# Nanobody substitutions at the surface of a DUF493 protein

## The starting interface

The starting design was a 122-residue nanobody (VHH) set against a helical face of a DUF493 domain-containing protein from a Lentisphaerota bacterium. All structures and outcomes described here were computed, and none was measured.

Target sequence: MQPFAIDEAEVYPATHHFRIIITAGSASRGAIEALLADFTVASPLQAGHASAGGRYQSLQVAVHLPCRADHLRLDQALRAIKGVRILL

Starting nanobody: QVQLQESGGGLVQAGGSLRLSCAKSGRSFGTNTVGWFRQAPGKEREFVAAINLDSGRTNYADSVKGRFTILRDKGMNTAYLQMNSLEPEDTAVYYCAALALSEDGLDLTFFWGQGTQVTVSS

Modelled complex:
Amino acid sequence: MQPFAIDEAEVYPATHHFRIIITAGSASRGAIEALLADFTVASPLQAGHASAGGRYQSLQVAVHLPCRADHLRLDQALRAIKGVRILL
Amino acid sequence: QVQLQESGGGLVQAGGSLRLSCAKSGRSFGTNTVGWFRQAPGKEREFVAAINLDSGRTNYADSVKGRFTILRDKGMNTAYLQMNSLEPEDTAVYYCAALALSEDGLDLTFFWGQGTQVTVSS
Repeated sequence: MQPFAIDEAEVYPATHHFRIIITAGSASRGAIEALLADFTVASPLQAGHASAGGRYQSLQVAVHLPCRADHLRLDQALRAIKGVRILL
Repeated sequence: QVQLQESGGGLVQAGGSLRLSCAKSGRSFGTNTVGWFRQAPGKEREFVAAINLDSGRTNYADSVKGRFTILRDKGMNTAYLQMNSLEPEDTAVYYCAALALSEDGLDLTFFWGQGTQVTVSS
């Protein structure tokens, strides 16, 4: 029996829900909004909970991802934005 | 290095329209997205709209949906922001911005224009 393998066709296309923690008051939200013009947004970027006395802001977005390459590209681009602290 | 030239600002009465333009020159790597941000006195710079110059896909801030339209001229590497139904609250310096990889390829960062004043009088 082969070890467990994940076929890309069984995972993609898919709508993936991202939770993004940014430093509050940073330009990071705007950078994320601009980056999202590169992708098919299923649910728009929305603010969630603030934390630590308002130091951090949670953002949520759903993105339609046709393939693993696009998923990795979005993940890497989000992590590259200054002020993005945590990506779930 | 990416350079941006924006134009089209000015004074307009409430309910009026303006069109901003932003021409991008220089090389950009990673993504070919151009957008507008705005900054009113005493406030933080806020996102307005963005367009991918290759695909034509757009994203808008909620506050401008239905009133502002971002457009592109793919061959001219230029984005336009059509601003209709302008309100006094739209008064701000509008900055064109390009999202691109830094020279070292490690960060997505903004390259900013110098800004153009839009003033909406009542």

Numbering is sequential along each chain and follows no antibody scheme. The nanobody's Phe37 and Phe47 (framework), Ala50 (CDR2), and Leu99 and Phe110 (CDR3) lay against the target helix running from Gly30 to Asp38. Its Thr31 and Thr33 (CDR1) and Asn52 (CDR2) hydrogen-bonded to target Asp38, while Arg57 and Asn59 (CDR2) bonded to target Thr40 and Glu33, respectively. Leu108 (CDR3) reached target Ala77 on a second helix.

Each variant was made from, and compared with, the best design so far, called the incumbent. Substituted residues always belong to the nanobody.

## The first helix and the adjoining loop

The first variant changed Arg57 to Asn, replacing the hydrogen-bond partner of target Thr40. Predicted binding was unchanged, and the starting design remained the incumbent. Asn57 only grazed target Ala37, Asp38 and Phe39, so the bond to Thr40 appeared dispensable.

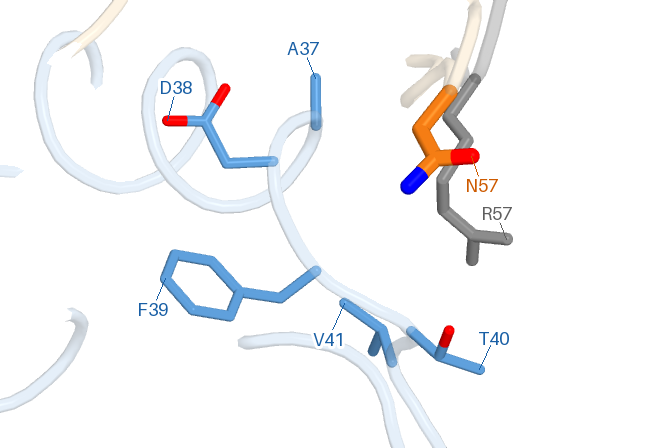
Arg57 to Asn beside target Ala37 through Val41, with the old side chain gray, the new one orange and target residues blue. These views use one predicted model apiece and draw its polar contacts as dashes; a bond that most other predictions lack is treated as absent in the text.

Thr33 to His was paired with Asn59 to Gln. Thr33 had touched target Ala34 and bonded to Asp38, while Asn59 had bonded to target Glu33 and rested against Ala37. The pair was predicted to be severely damaging and was discarded. The variant could not be placed reliably, leaving the cause unresolved.

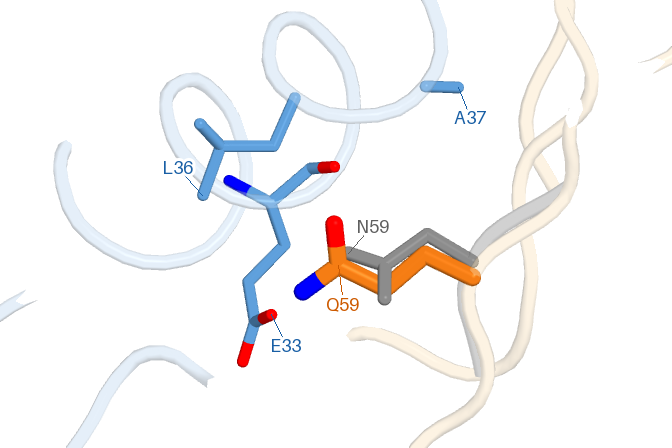
Asn59 to Gln, laid onto the earlier design's pose, with target Glu33, Leu36 and Ala37.

Next came Phe110 to Leu, where the ring had covered target Gly30, Ala31 and Ala34. Predicted binding was greatly improved, and this variant became the incumbent. Leu110 kept Gly30 and Ala31, and the nanobody's Leu99 now also reached target Ala31. Glycine and alanine make a nearly flat helix surface, and a smaller hydrophobic side chain probably let CDR3 settle against it more closely.

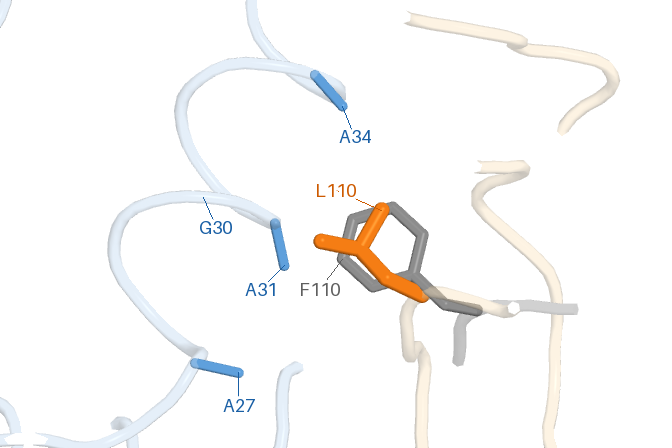
Phe110 to Leu with target Ala27, Gly30, Ala31 and Ala34.

Ala50 to Met lengthened a side chain in contact with target Ala34. The predicted effect was negative, so Ala50 stayed. Met50 still touched Ala34, but the nanobody's Thr33 no longer did, although Arg57 gained target Ala37. There seemed to be little room for extra bulk here.

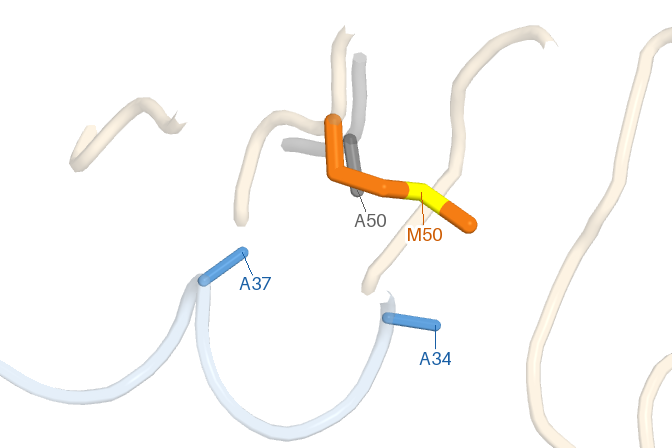
Ala50 to Met with target Ala34 and Ala37.

Thr31 to Glu and Arg57 to Met replaced two hydrogen-bonding residues, Thr31 having bound target Asp38 and Arg57 both Thr40 and the Asp38 backbone. The combination was predicted to be strongly deleterious and was dropped. Glu31 touched target Leu35 and formed a salt bridge with Arg73, but brought a negative charge close to Asp38. Met57 lay against target Asp38 and Phe39 without bonding. Repulsion and lost hydrogen bonds may both have contributed.

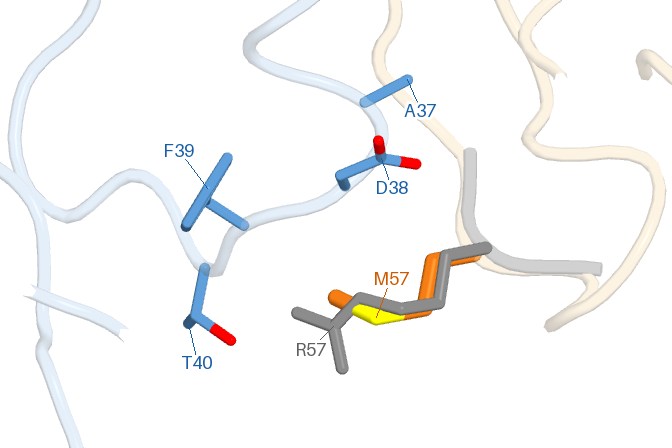
Arg57 to Met with target Ala37, Asp38, Phe39 and Thr40.

## CDR3 and the two helices

One variant combined Asn59 to His, Leu106 to Met, Leu108 to Pro and Leu110 to Arg. Asn59 had engaged target Glu33 and Ala37, Leu106 had brushed Ala80, and Leu110 had covered Gly30 and Ala31. Leu108 had lain against target Ala77, Ala80 and Ile81, with a main-chain hydrogen bond to Ala80. Predicted binding was sharply reduced, and the incumbent stood. No dependable complex emerged. Proline lacks a backbone NH and arginine suits a nonpolar patch poorly, but neither was tested alone.

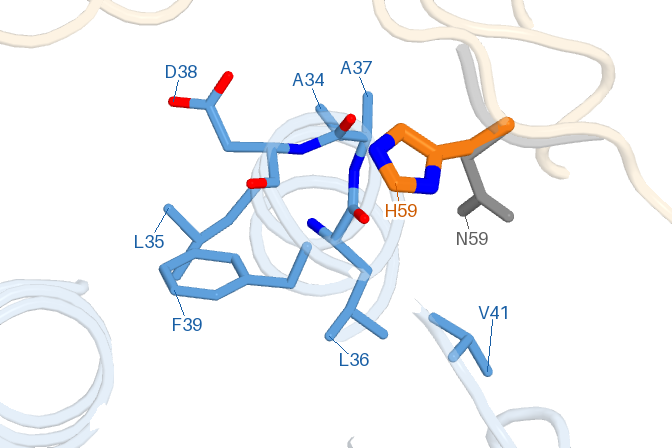
Asn59 to His, laid onto the earlier design's pose, with target Ala34 through Phe39 and Val41.

Thr33 to Met, over target Ala34, accompanied Leu108 to Val, over target Ala77, Ala80 and Ile81. The predicted effect was strongly negative, and neither was kept. Met33 met Ala37 instead of Ala34. Val108 lost Ala77 but added a main-chain bond to target Lys82, and the nanobody's Arg57 came near the like-charged target Arg73. These shifts suggested a disturbed fit that could not be assigned to either substitution.

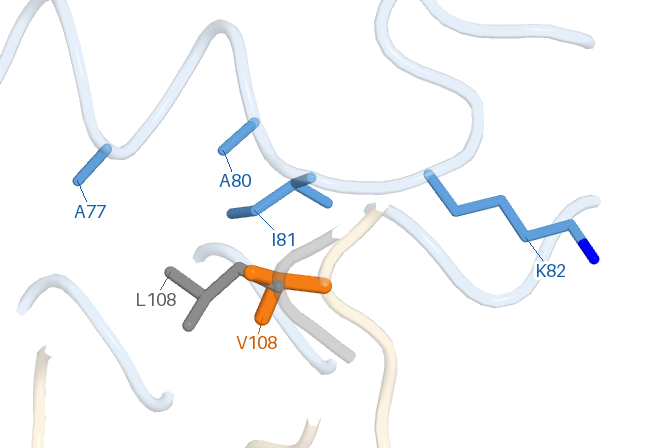
Leu108 to Val with target Ala77, Ala80, Ile81 and Lys82.

Leu108 to Phe was then tried alone at the same patch. It was predicted to be deleterious, and leucine was retained. Phe108 kept target Ala77 and the main-chain bond to Ala80 but gave up packing against Ala80 and Ile81, while the nanobody's Ala50 lost target Ala34. The ring was probably too bulky to sit flush.

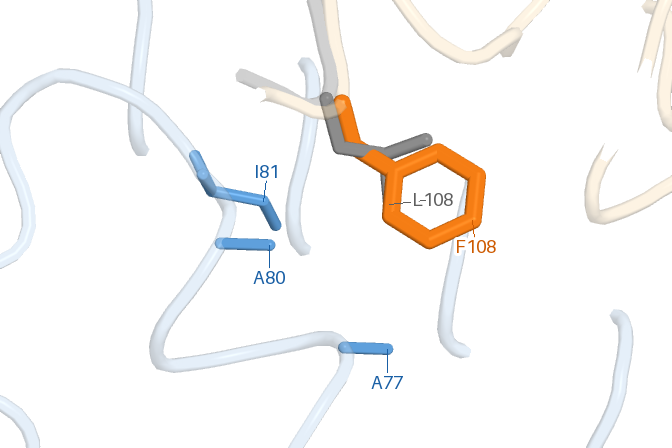
Leu108 to Phe with target Ala77, Ala80 and Ile81.

## Around target Asp38 and Gly30

Asn52 to Asp altered a residue that touched and hydrogen-bonded to target Asp38. Predicted binding was reduced, and the substitution was rejected. Asp52 stayed against Asp38 without the bond, and the nanobody's Thr31 lost its bond to Asp38 too. Since the two side chains are similar in shape, replacing a hydrogen-bond donor with a repelling charge was the likely cause.

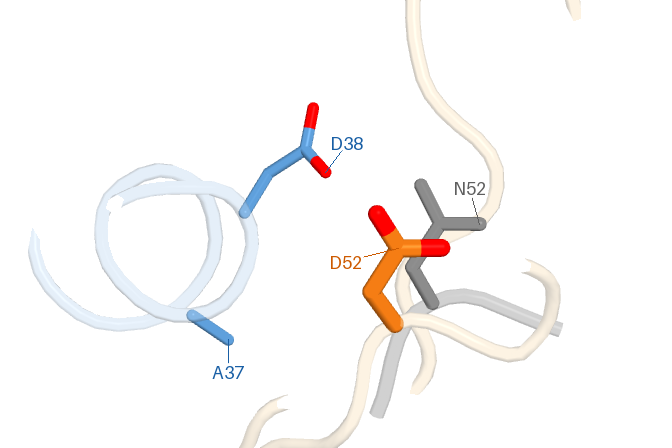
Asn52 to Asp with target Ala37 and Asp38.

Thr33 to Val was combined with Arg57 to Asn. By this stage Thr33 touched target Ala34 without bonding to Asp38, and Arg57 bonded to target Thr40 and the Asp38 backbone. The pair was predicted to be advantageous and became the incumbent. Val33 kept Ala34, and Asn57 bonded to the backbone of target Ala37 and Phe39. Valine has threonine's shape without the hydroxyl, which plausibly suited an alanine surface. Asn57 alone had been neutral, but in a different background, so the credit could not be divided.

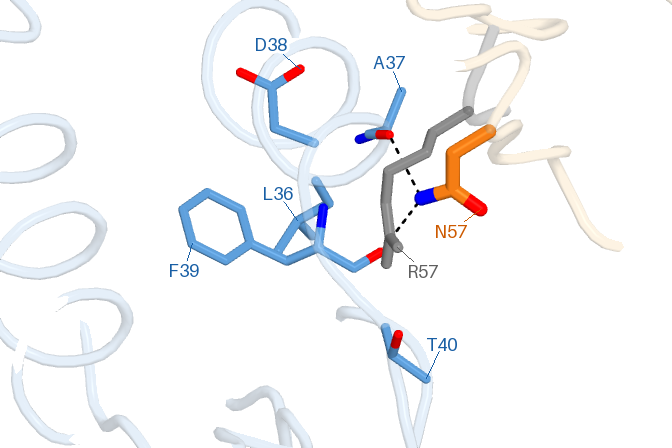
Arg57 to Asn with target Leu36 through Thr40.

The next variant carried Asn52 to Ser, Asn57 to Arg, Asp107 to Glu and Leu110 to Phe. The old residues had contacted, in that order, target Asp38, the Ala37 and Phe39 backbone, Lys82, and Gly30 and Ala31. The set was predicted to be highly damaging and was discarded. Ser52 and Glu107 kept their partners, but Arg57 merely leaned on Phe39. Phe110 again reached target Ala34, and the nanobody's Leu99 lost target Ala31. This mirrored the earlier result at position 110, making the restored ring a likely contributor.

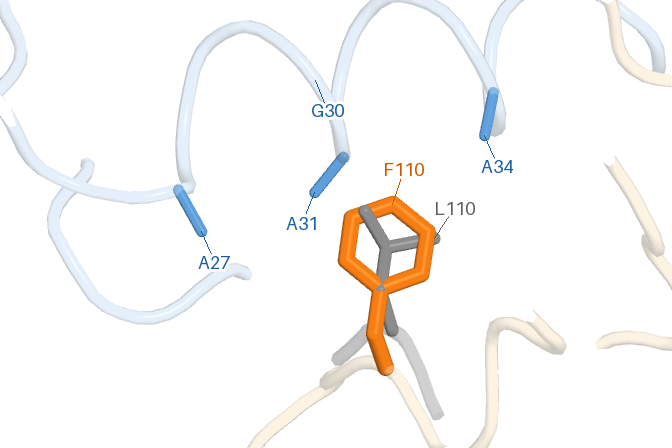
Leu110 to Phe with target Ala27, Gly30, Ala31 and Ala34.

Leu106 to Phe, at a glancing contact with target Ala80, was paired with Leu110 to Ile, over target Gly30 and Ala31. The pair was predicted to be neutral and was not adopted. Phe106 stayed peripheral, and Ile110 kept only Ala31. The nanobody's Phe37 and Phe47 gained target Ala34, while Val33, Leu99 and Leu108 lost some packing, so the changes may have offset one another.

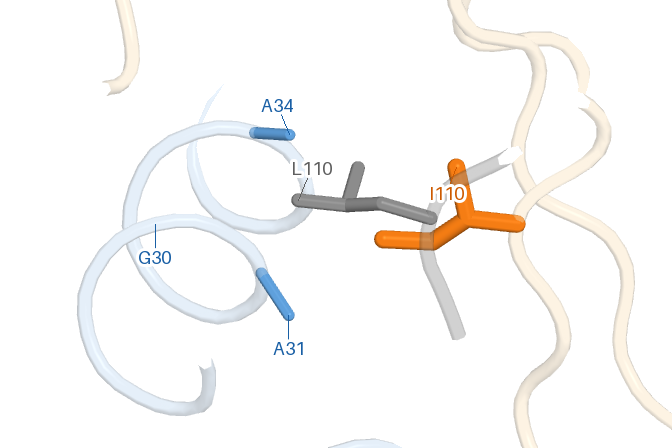
Leu110 to Ile with target Gly30, Ala31 and Ala34.

## CDR2 along the end of the first helix

Ile51 to Leu and Asn57 to Thr were made together. Ile51 had skimmed target Ala37, and Asn57 had bonded to the backbone of Ala37 and Phe39. The predicted effect was negative, and the incumbent remained. Leu51 was equally marginal, while Thr57 bonded only to Ala37. Threonine may have been unable to span both backbone sites, though an effect of Leu51 was not excluded.

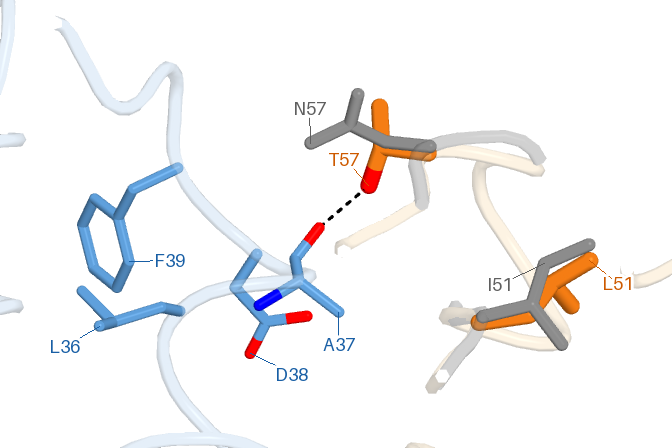
Asn57 to Thr and Ile51 to Leu with target Leu36 through Phe39.

Asn52 to Ser, at the hydrogen bond to target Asp38, was next examined alone. It was predicted to be tolerated without benefit, so Asn52 stayed. Ser52 preserved the bond, suggesting that either small, neutral donor could serve.

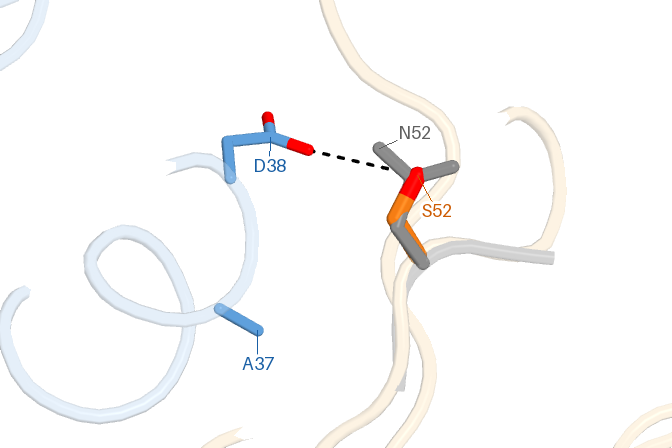
Asn52 to Ser with target Ala37 and Asp38.

Thr31 to Ser, Val33 to Ala, Ile51 to Tyr and Asn57 to Glu formed another variant. Thr31 had bonded to target Asp38, Val33 had touched Ala34, Ile51 had skimmed Ala37, and Asn57 had bound the Ala37 and Phe39 backbone. Predicted binding was greatly reduced, and none was carried forward. The binding position was too uncertain to reveal contacts, although a glutamate near target Asp38 may have been unfavorable.

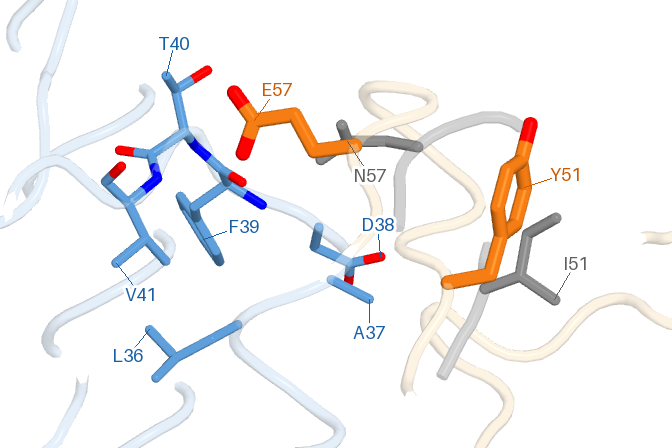
Asn57 to Glu and Ile51 to Tyr, laid onto the earlier design's pose, with target Leu36 through Val41.

Ile51 to Leu was also combined with Asn59 to Leu, Leu99 to Asp and Leu110 to Glu. Ile51 had lain near target Ala37, and Asn59 had engaged Glu33, Leu36 and Ala37. The two leucines had together covered target Gly30, Ala31, Ala34 and Leu35. The variant was predicted to be strongly deleterious and was dropped. The nanobody took a different pose, with Leu51 near target Ala5, Leu59 on Ile86, Asp99 salt-bridged to Arg19, and Glu110 without a consistent partner. The cost of burying carboxylates against the nonpolar helix probably disfavored the original site.

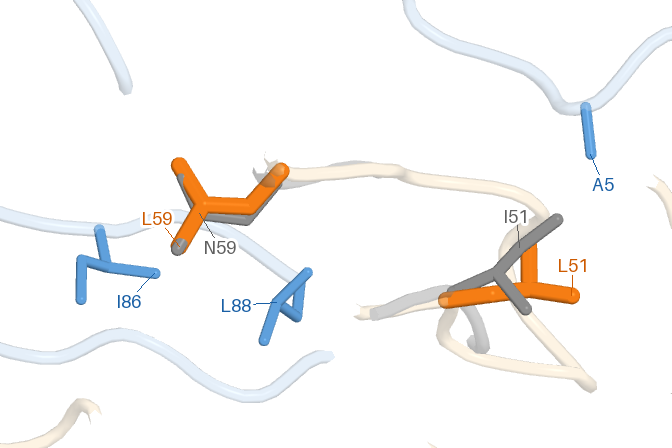
Asn59 to Leu and Ile51 to Leu, with the old binder laid onto the new pose, beside target Ala5, Ile86 and Leu88.

Asn59 to Tyr was joined by Ala100 to Val, Glu103 to Arg and Leu108 to Thr. Asn59 had bonded to the target Glu33 backbone and touched Leu36 and Ala37, and Leu108 had covered target Ala77, Ala80 and Ile81. Ala100 and Glu103, both in CDR3, had no persistent target contact. The set was predicted to be beneficial and became the incumbent. Tyr59 spread over target Glu33, Leu36, Ala37 and Val41 and bonded to the Leu45 backbone. Thr108 kept Ala80 and Ile81 and bonded to the Ala77 backbone. Val100 and Arg103 remained out of steady contact, and the nanobody's Leu99 lost target Ala31. Tyr59 and Thr108 were thus the likelier contributors, but neither was isolated.

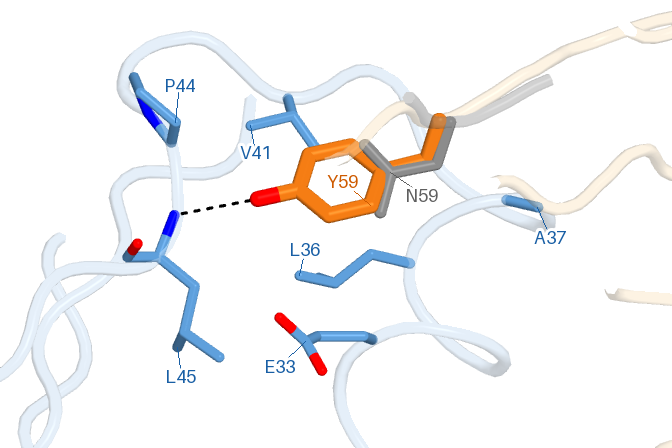
Asn59 to Tyr with target Glu33, Leu36, Ala37, Val41, Pro44 and Leu45.

## The resulting design

This last incumbent was the best overall, with a confidently modelled interface and predicted binding greatly improved over the start. It carried Thr33 to Val, Arg57 to Asn, Asn59 to Tyr, Ala100 to Val, Glu103 to Arg, Leu108 to Thr and Phe110 to Leu. Its framework Asp62 also hydrogen-bonded to target Gln46.

Final nanobody: QVQLQESGGGLVQAGGSLRLSCAKSGRSFGTNVVGWFRQAPGKEREFVAAINLDSGNTYYADSVKGRFTILRDKGMNTAYLQMNSLEPEDTAVYYCAALVLSRDGLDTTLFWGQGTQVTVSS

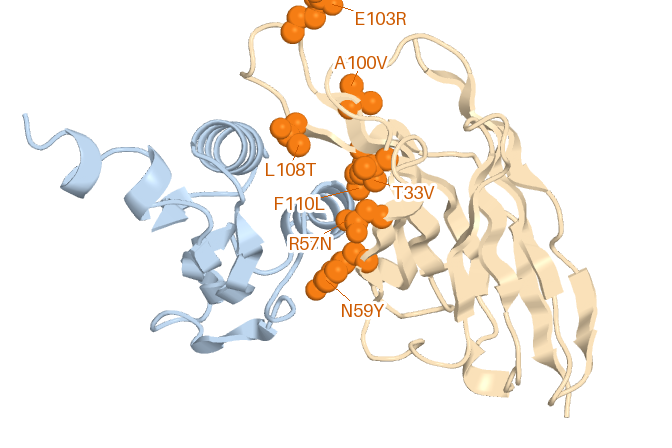
The final complex, with the target pale blue, the nanobody pale orange and side chains differing from the start as orange spheres.

## What the target wants from a binder

The predictions favored compact nonpolar side chains against the flat helix face of target Gly30, Ala31, Ala34 and Leu35. These were Val33, Ala50, Leu99 and, most clearly, Leu110, flanked by framework Phe37 and Phe47. Around target Asp38 they favored neutral hydrogen-bond donors: Thr31, Asn or Ser at 52, and Asn57 reaching the neighboring backbone. The best design also paired packing with backbone hydrogen bonds at two sites, using Tyr59 toward target Val41 and Leu45 and Thr108 on target Ala77, Ala80 and Ile81.

The predictions disfavored bulk at nanobody positions 50, 108 and 110, and an acidic residue facing target Asp38. On the weaker evidence of combined substitutions, they also argued against large side chains at 33 and charges at 99 or 110.